# Side-chain requirements of a minibinder against a Streptomyces MarR family regulator

The target was a MarR family transcriptional regulator from an unclassified Streptomyces, and the sequence used may represent a single domain of it.

Target sequence: MNRITPRQWAILEALRDHLAECGVGLTVRELGERVGLASSSSASHRLHRLEAARLLTRSGREWTTVTLTGAAVKLLAHRPLVGSRRVV

The site joined the target's N-terminal loop (N2 to T5) and adjacent helical residues P6 and R7 with a second loop (G36 to S39) and the helix carrying S40, S41, S42, H45, R46 and R49. The binder, a 94-residue minibinder, faced this arginine- and serine-rich surface with its first two helices.

Starting binder: GPAELERARKALHGRVAQLFDELEDRESRLISQAEDAEDPELKAELRRRFAVVEGFTDRLDRLFDRLDDPDITAEQVDEIEAAFEEVRAEAAAL

Predicted complex (target, then binder):
């Protein structure tokens, strides 16, 4: 069972939506603004943890080159839908 | 001097990141335990603990922000270290 925190869910969903709309990932600043993180360092650190968890991968150094891995796509497709909120 | 300040800032940043990783892992475990719990009161208690731990990671997020200030001073690093130690002590008390 995947143990995705609400903030990790918010990051993955923001990346999925932006990739679908724009074909590129968010900058660290844009991501922080979308998910309510005040710090680029905080947003970057969370992205690195998701990458280490094999939910994200990058083709370059910048986070705008990010893609979701197959594992992340499967998580997003099978998310709990009770009340439209992620279950804790 | 400047080299000593940068070493102190970098060392503190590493400590903040390490505690953040420990607490985020604790968040994940609490979520799993709450999902697995059948007793509504236990489930609610686990969610309350999750919210407390999430508060700690929010505080660490703000310390990351303060440490990223390119004009940071030695006094500010000391202030951030004190704030970090408060989070660490509160988290250890859970």
């Amino acid at each position: 069972m995947n143990r995705i925190t609400p903030r990790q869910w918010a990051i993955l969903e923001a990346l999925r939506d932006h990739l679908a709309e724009c074909g590129v990932g968010l900058t660290v600043r844009e991501l922080g603004e979308r998910v309510g993180l005040a710090s680029s360092s905080s947003a970057s650190h969370r992205l690195h943890r998701l990458e280490a968890a094999r939910l994200l991968t990058r083709s370059g150094r910048e986070w705008t080159t990010v893609t979701l891995t197959g594992a992340a796509v499967k998580l997003l497709a099978h998310r709990p839908l009770v009340g439209s909120r992620r279950v804790v | 001097g400047p080299a000593e300040l940068e070493r102190a800032r970098k060392a503190l940043h590493g400590r903040v990141a390490q505690l953040f990783d420990e607490l985020e892992d604790r968040e994940s475990r609490l979520i799993s335990q709450a999902e697995d719990a059948e007793d509504p009161e236990l489930k609610a208690e686990l969610r309350r603990r999750f919210a407390v731990v999430e508060g700690f990671t929010d505080r660490l997020d703000r310390l990351f922000d303060r440490l990223d200030d390119p004009d940071i001073t030695a006094e500010q690093v000391d202030e951030i270290e004190a704030a970090f130690e408060e989070v660490r002590a509160e988290a250890a008390a859970l």

All structures and effects on binding reported here came from computation, not experiment. Each variant was compared with the parent sequence, meaning the best design obtained up to that point.

## 1. F64->I

With F64->I in the binder's second helix, predicted binding went down. The phenylalanine had rested against target S41, S42 and H45, whereas isoleucine reached only S41. Hydrogen bonds from binder H13 to target S41, and from binder D68 to its backbone, also disappeared. The smaller, branched side chain probably covered this patch less well than the ring.

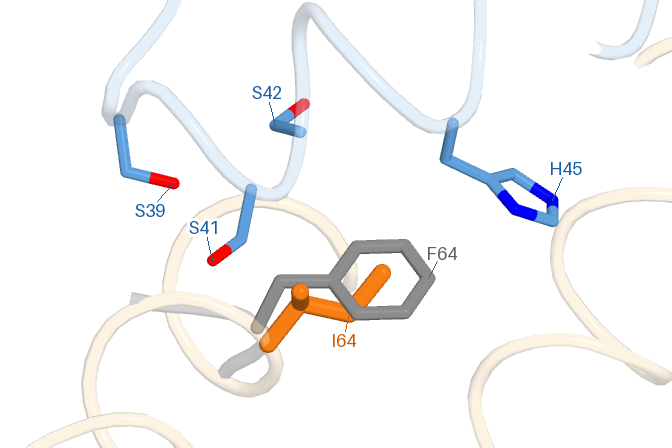
F64->I beside target S39, S41, S42 and H45, with the old side chain gray, the new one orange and target residues blue. Here and below, any dashes link polar atoms that lie close in one sampled model; the description keeps to bonds found in a majority of the models.

## 2. E24->D

When the binder carried E24->D in its first helix, its computed affinity fell sharply. Like the glutamate, aspartate formed salt bridges with target R46 and R49 and lay against R49. Elsewhere, binder F20 lost touch with target R49, and binder D65 with target S39. Shortening the acid by a methylene may have strained the fit, although the contacts hardly explained so large a loss.

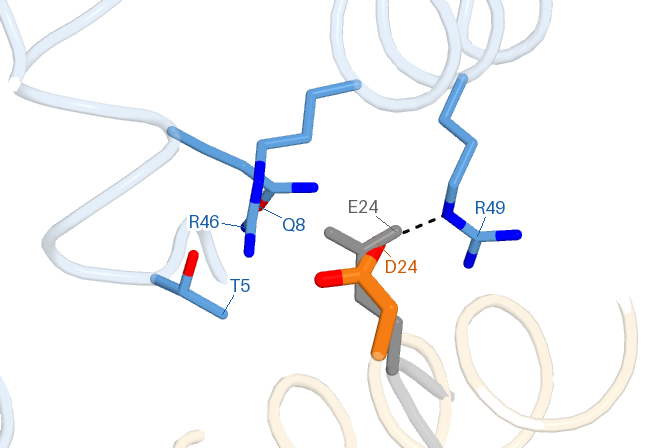
E24->D with target T5, Q8, R46 and R49.

## 3. F64->Y + D65->P

Introducing F64->Y + D65->P gave a weaker predicted binder. Tyrosine retained target S41 and S42 but lost H45, and proline met target S39 as the aspartate had. The hydrogen bonds from binder H13 to target S41 and from binder D68 to its backbone were again lost. Proline tends to distort helices, but its effect could not be separated from that of tyrosine.

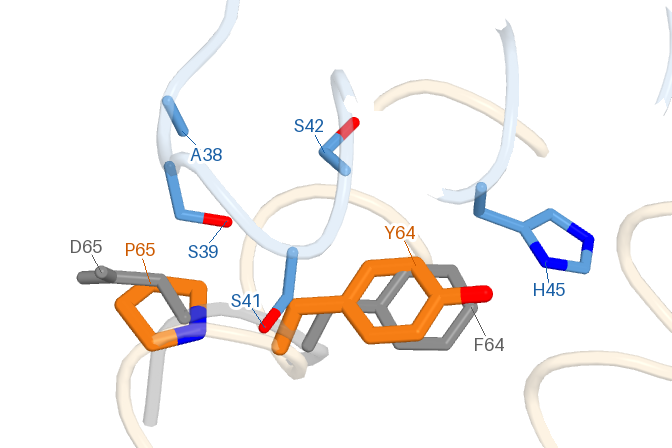
F64->Y + D65->P near target A38, S39, S41, S42 and H45.

## 4. F20->Y

After F20->Y, modelled binding moved upward. In the first helix, phenylalanine had lain against target H45, R46 and R49; tyrosine lay against S42, H45 and R46 and hydrogen-bonded to R46. Binder E24 gained packing on that arginine and binder E27 a salt bridge to it, while binder D61 lost its bridge there and binder S28 its bond to the target R3 backbone. A ring with a polar tip plausibly suited this charged surface better than a purely hydrophobic one. This variant became the parent sequence.

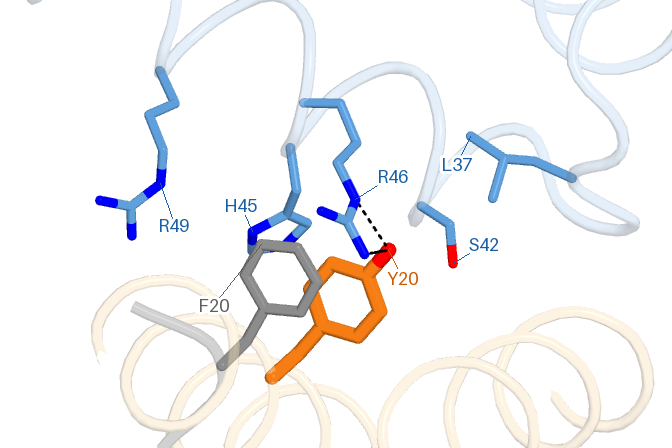
F20->Y among target L37, S42, H45, R46 and R49.

## 5. E24->R

With E24->R, affinity was expected to decrease greatly. The glutamate had packed against target R46 and R49 and formed salt bridges with both, whereas the variant could not be placed reliably on the target. A positive charge facing these arginines probably turned attraction into repulsion.

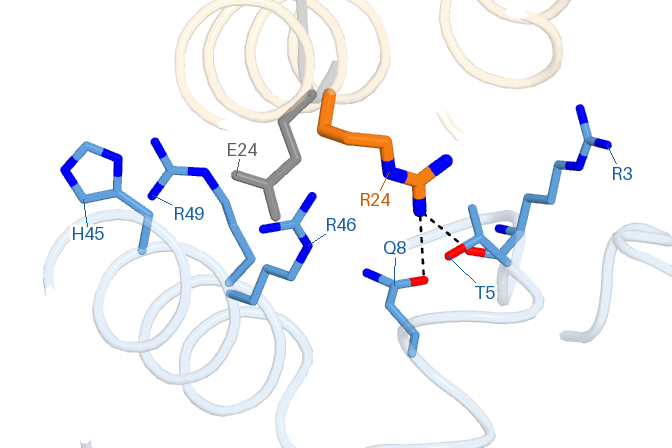
E24->R with target R3, T5, Q8, H45, R46 and R49.

## 6. E24->H + D61->V

Making E24->H + D61->V sent predicted binding far down, and no dependable complex emerged. In the parent sequence, D61 of the second helix nestled against target L37, A38 and S42, hydrogen-bonding to the A38 and S39 backbone and to the S39 and S42 side chains. A valine side chain cannot make such bonds, and histidine lacks the negative charge that E24 offered the target arginines. Either mutation could have been responsible.

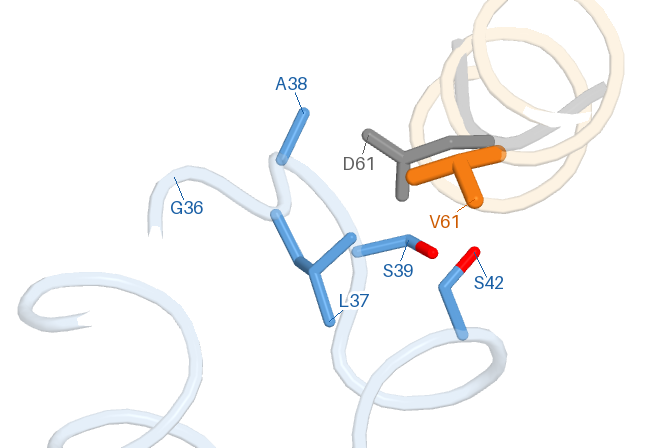
D61->V, laid onto the earlier design's pose, with target G36, L37, A38, S39 and S42.

## 7. E24->D

When the parent sequence, now containing Y20, carried E24->D, computed affinity fell steeply. Aspartate preserved the salt bridges to target R46 and R49 but no longer packed against either, and a new contact between binder F64 and target S39 did not compensate. Together with variant 2, this suggested that the position needed glutamate's length as well as its charge.

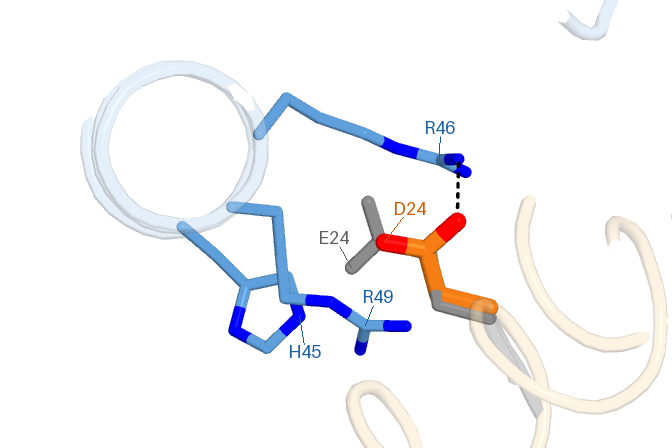
E24->D beside target H45, R46 and R49.

## 8. S32->E

Swapping in S32->E left predicted binding about equal to that of the parent sequence, which was retained. Glutamate still touched target N2 and R3 from the first helix, but the serine's hydrogen bond to the R3 backbone was gone, as was the contact of binder S28 with target N2. That bond appeared dispensable, or was perhaps offset by placing an acid near an arginine.

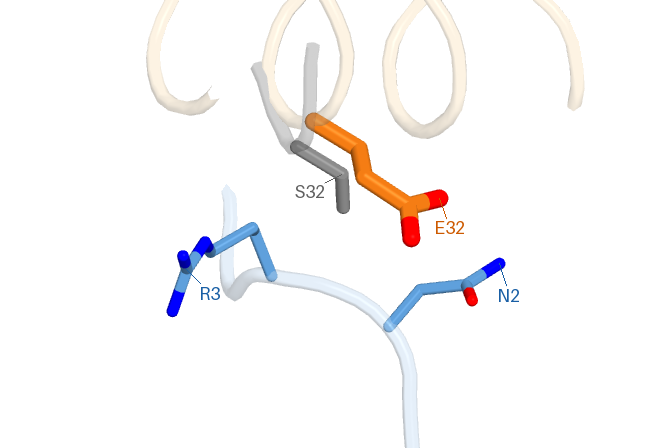
S32->E next to target N2 and R3.

## 9. E27->Y + D65->H

Modelled binding after E27->Y + D65->H moved far downward. Binder E27 had formed a salt bridge with target R46, and binder D65 had rested on target A38 and S39. The variant's position on the target was too uncertain to assign new contacts. Removing two acids opposite a basic site was a plausible cause, but neither mutation was examined alone.

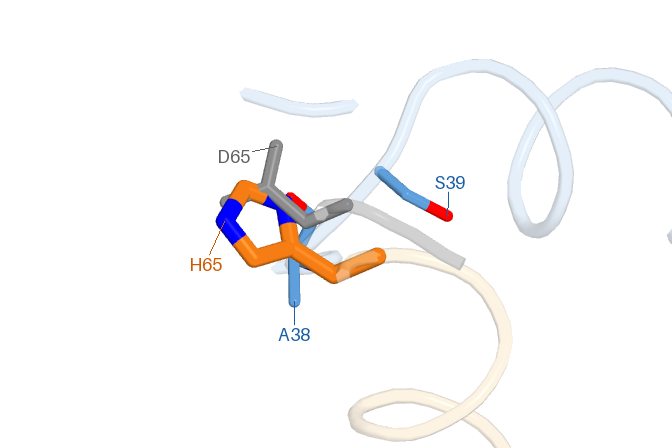
D65->H near target A38 and S39.

## 10. D36->Y

With D36->Y in the first helix, affinity was predicted to decrease markedly. The aspartate's salt bridge to target R3 gave way to tyrosine packing against target M1, and binder S28 lost contact with target N2. Although peripheral, the charge pair apparently contributed much more than a ring resting on the chain terminus.

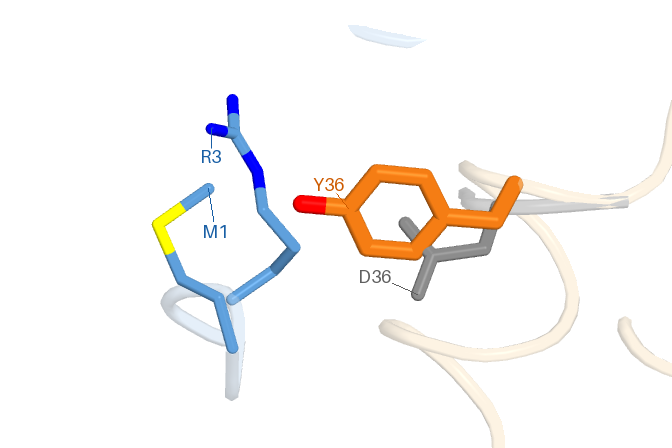
D36->Y with target M1 and R3.

## 11. A17->V + F64->T

Making A17->V + F64->T lowered predicted binding. Valine in the first helix, like alanine, only grazed target H45. Threonine hydrogen-bonded to target S39 but gave up the phenylalanine's packing on S41 and S42. Loss of the ring was the likelier cause, in line with variant 1, though valine could not be excluded.

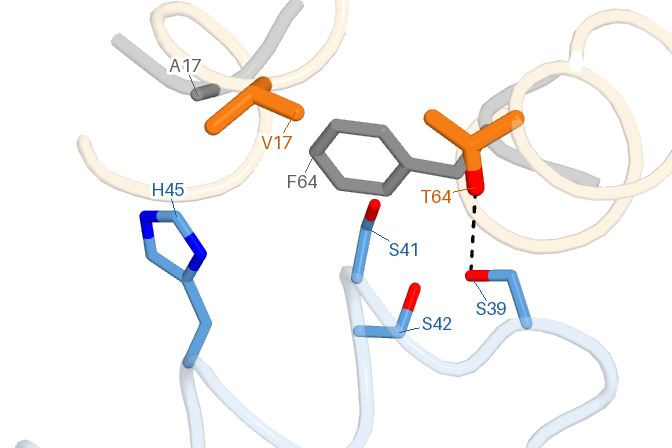
A17->V + F64->T with target S39, S41, S42 and H45.

## 12. S32->N + D61->E

When the binder carried S32->N + D61->E, its computed affinity dropped severely, and no credible binding arrangement was found. Binder S32 had bonded to the target R3 backbone, and binder D61 to target A38, S39 and S42. Since position 32 had tolerated glutamate, suspicion fell on position 61, where a longer acid might overshoot closely spaced partners. The paired mutations left this unproven.

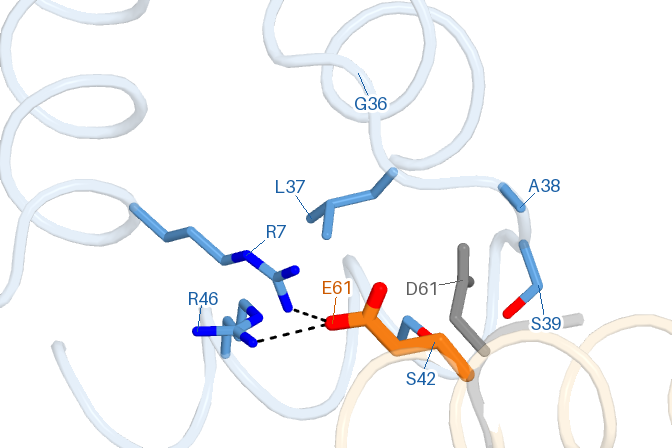
D61->E with target R7, G36, L37, A38, S39, S42 and R46.

## 13. S32->T + D68->L

Introducing S32->T + D68->L produced a much weaker predicted binder whose placement was unreliable. Binder S32 had touched target N2 and R3, while D68, in the binder's second helix, had only skirted target S39, S40 and S41. Leucine may have been ill suited to these serines, or branched threonine to its helix, but the earlier contacts did not account for the size of the loss.

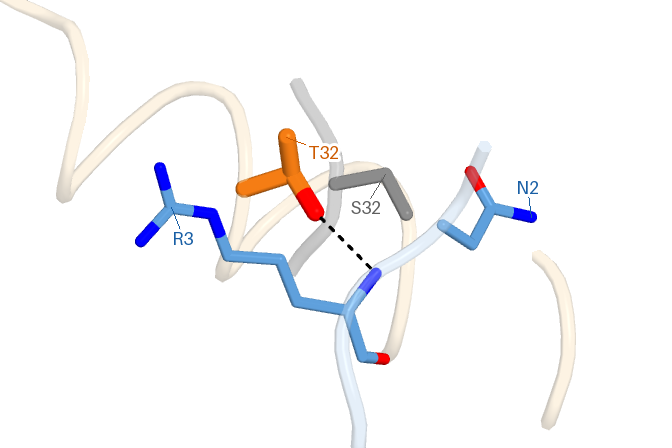
S32->T beside target N2 and R3.

## 14. A17->Y + I31->F

After A17->Y + I31->F, modelled binding moved upward. Tyrosine packed against target H45, which alanine had scarcely reached. Phenylalanine extended the isoleucine's footprint on target T5 and P6 to include R3 and I4. Binder E24 gained packing on target H45, and binder S28 exchanged packing on target N2 for a hydrogen bond, while binder Y20 and F50 lost packing on target R46 and P6, respectively. Both first-helix rings plausibly filled unused space, although their contributions were not separated. The pair was carried into the new parent sequence.

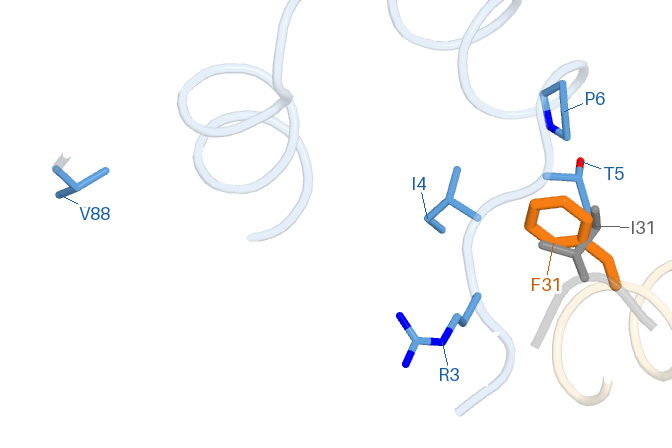
I31->F with target R3, I4, T5, P6 and V88.

## 15. D21->K + E24->D

With D21->K + E24->D, affinity was expected to decrease. Lysine stayed against target H45 but lost the aspartate's hydrogen bond to it. D24 kept the contacts with target H45 and formed salt bridges with both R46 and R49, yet lacked the glutamate's packing on those arginines. New hydrogen bonds from binder Y20 to target S42 and binder S28 to target R49 did not make up the difference. The result agreed with the earlier aspartate variants, though the added positive charge may also have mattered.

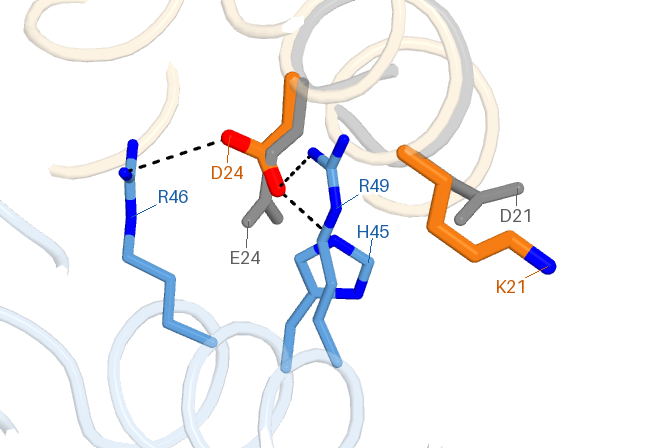
D21->K + E24->D beside target H45, R46 and R49.

## 16. F50->Y + F64->Y

Making F50->Y + F64->Y in the second helix reduced predicted binding. Position 50 remained marginal, brushing target T5 as well as P6. Y64 added target S42 to the phenylalanine's contacts with S39 and S41, while binder E24 stopped packing against target H45. The contacts offered no clear explanation, and neither hydroxyl gained a hydrogen bond to the target.

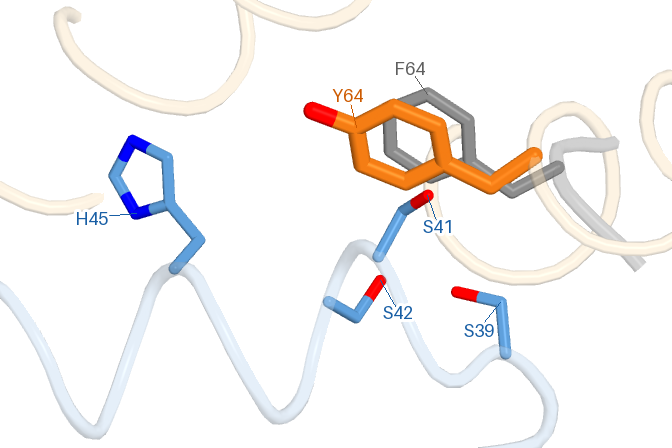
F64->Y with target S39, S41, S42 and H45.

## 17. R29->D + E35->V

When the binder carried R29->D + E35->V in its first helix, computed affinity held roughly steady, and the parent sequence was kept. Position 29 lay at the fringe of target N2 with either charge. Valine preserved the glutamate's contact with target R3 and also reached V88. Neither position seemed sensitive, unless opposing effects cancelled.

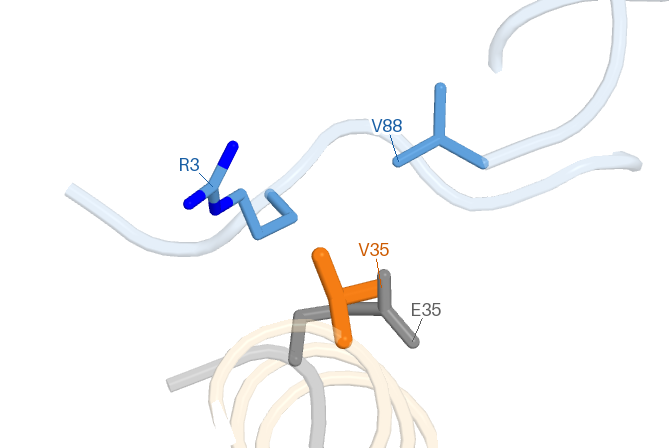
E35->V near target R3 and V88.

## 18. E35->V

Swapping in E35->V alone gave predicted binding much like that of the parent sequence, and it was not adopted. Both side chains rested against target R3. The glutamate had formed no salt bridge, which may explain why its charge was expendable here, unlike that of neighbouring binder D36. By comparison with variant 17, R29->D also appeared close to neutral.

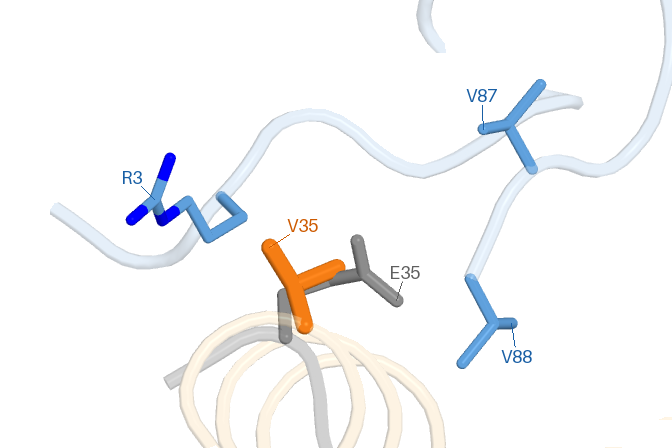
E35->V with target R3, V87 and V88.

## 19. T57->R

Modelled binding after T57->R moved steeply downward, leaving no trustworthy complex. The threonine, in the second helix, had hydrogen-bonded to target R46. A long, positive side chain probably crowded and repelled that arginine, which binder Y20, E24 and E27 also engaged.

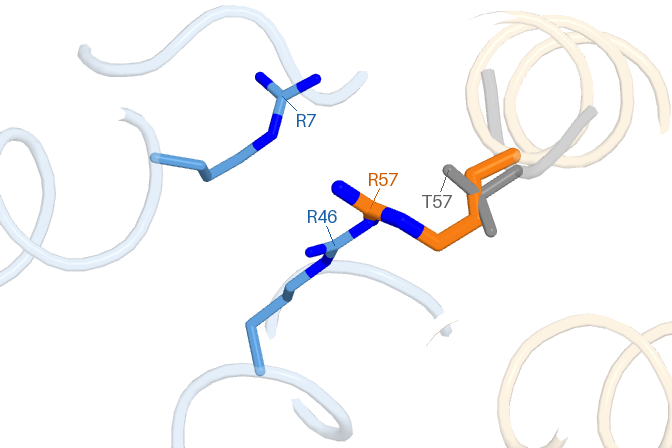
T57->R, laid onto the earlier design's pose, with target R7 and R46.

## The resulting design and the preferences of the site

The best design was variant 14, which differed from the start by A17->Y + F20->Y + I31->F. Its predicted binding was far better than that of the starting binder, and its interface was modelled with confidence.

Final binder: GPAELERARKALHGRVYQLYDELEDRESRLFSQAEDAEDPELKAELRRRFAVVEGFTDRLDRLFDRLDDPDITAEQVDEIEAAFEEVRAEAAAL

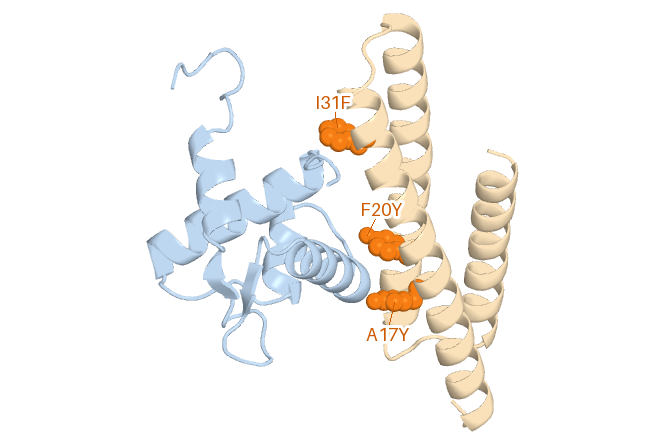
The whole final complex, with the target pale blue, the binder pale orange and side chains that differ from the start as orange spheres.

The predictions favored acidic and hydrogen-bonding side chains opposite the target's arginines. Target R46 was central, engaged by binder Y20, E24, E27 and T57. Position 24 called specifically for glutamate, and position 20 for tyrosine over phenylalanine. Binder D36 supplied an apparently important salt bridge to target R3, while binder D25 and D58, never varied, paired with target R49 and R7. The short acid of binder D61 fitted the target's L37 to S42 stretch, although its replacements were tried only alongside other mutations.

Around these polar contacts, the predictions favored aromatic cover: binder Y17 on target H45 together with binder F31 across target R3 to P6, and binder F64 against target S39 and S41. Binder positions 29 and 35 tolerated the changes tried, and position 32 accepted glutamate. The changes to avoid, on this computed evidence, were positive charge facing target R46 and R49, a shortened acid at binder position 24, loss of the acid at position 36, and replacement of the phenylalanine at position 64.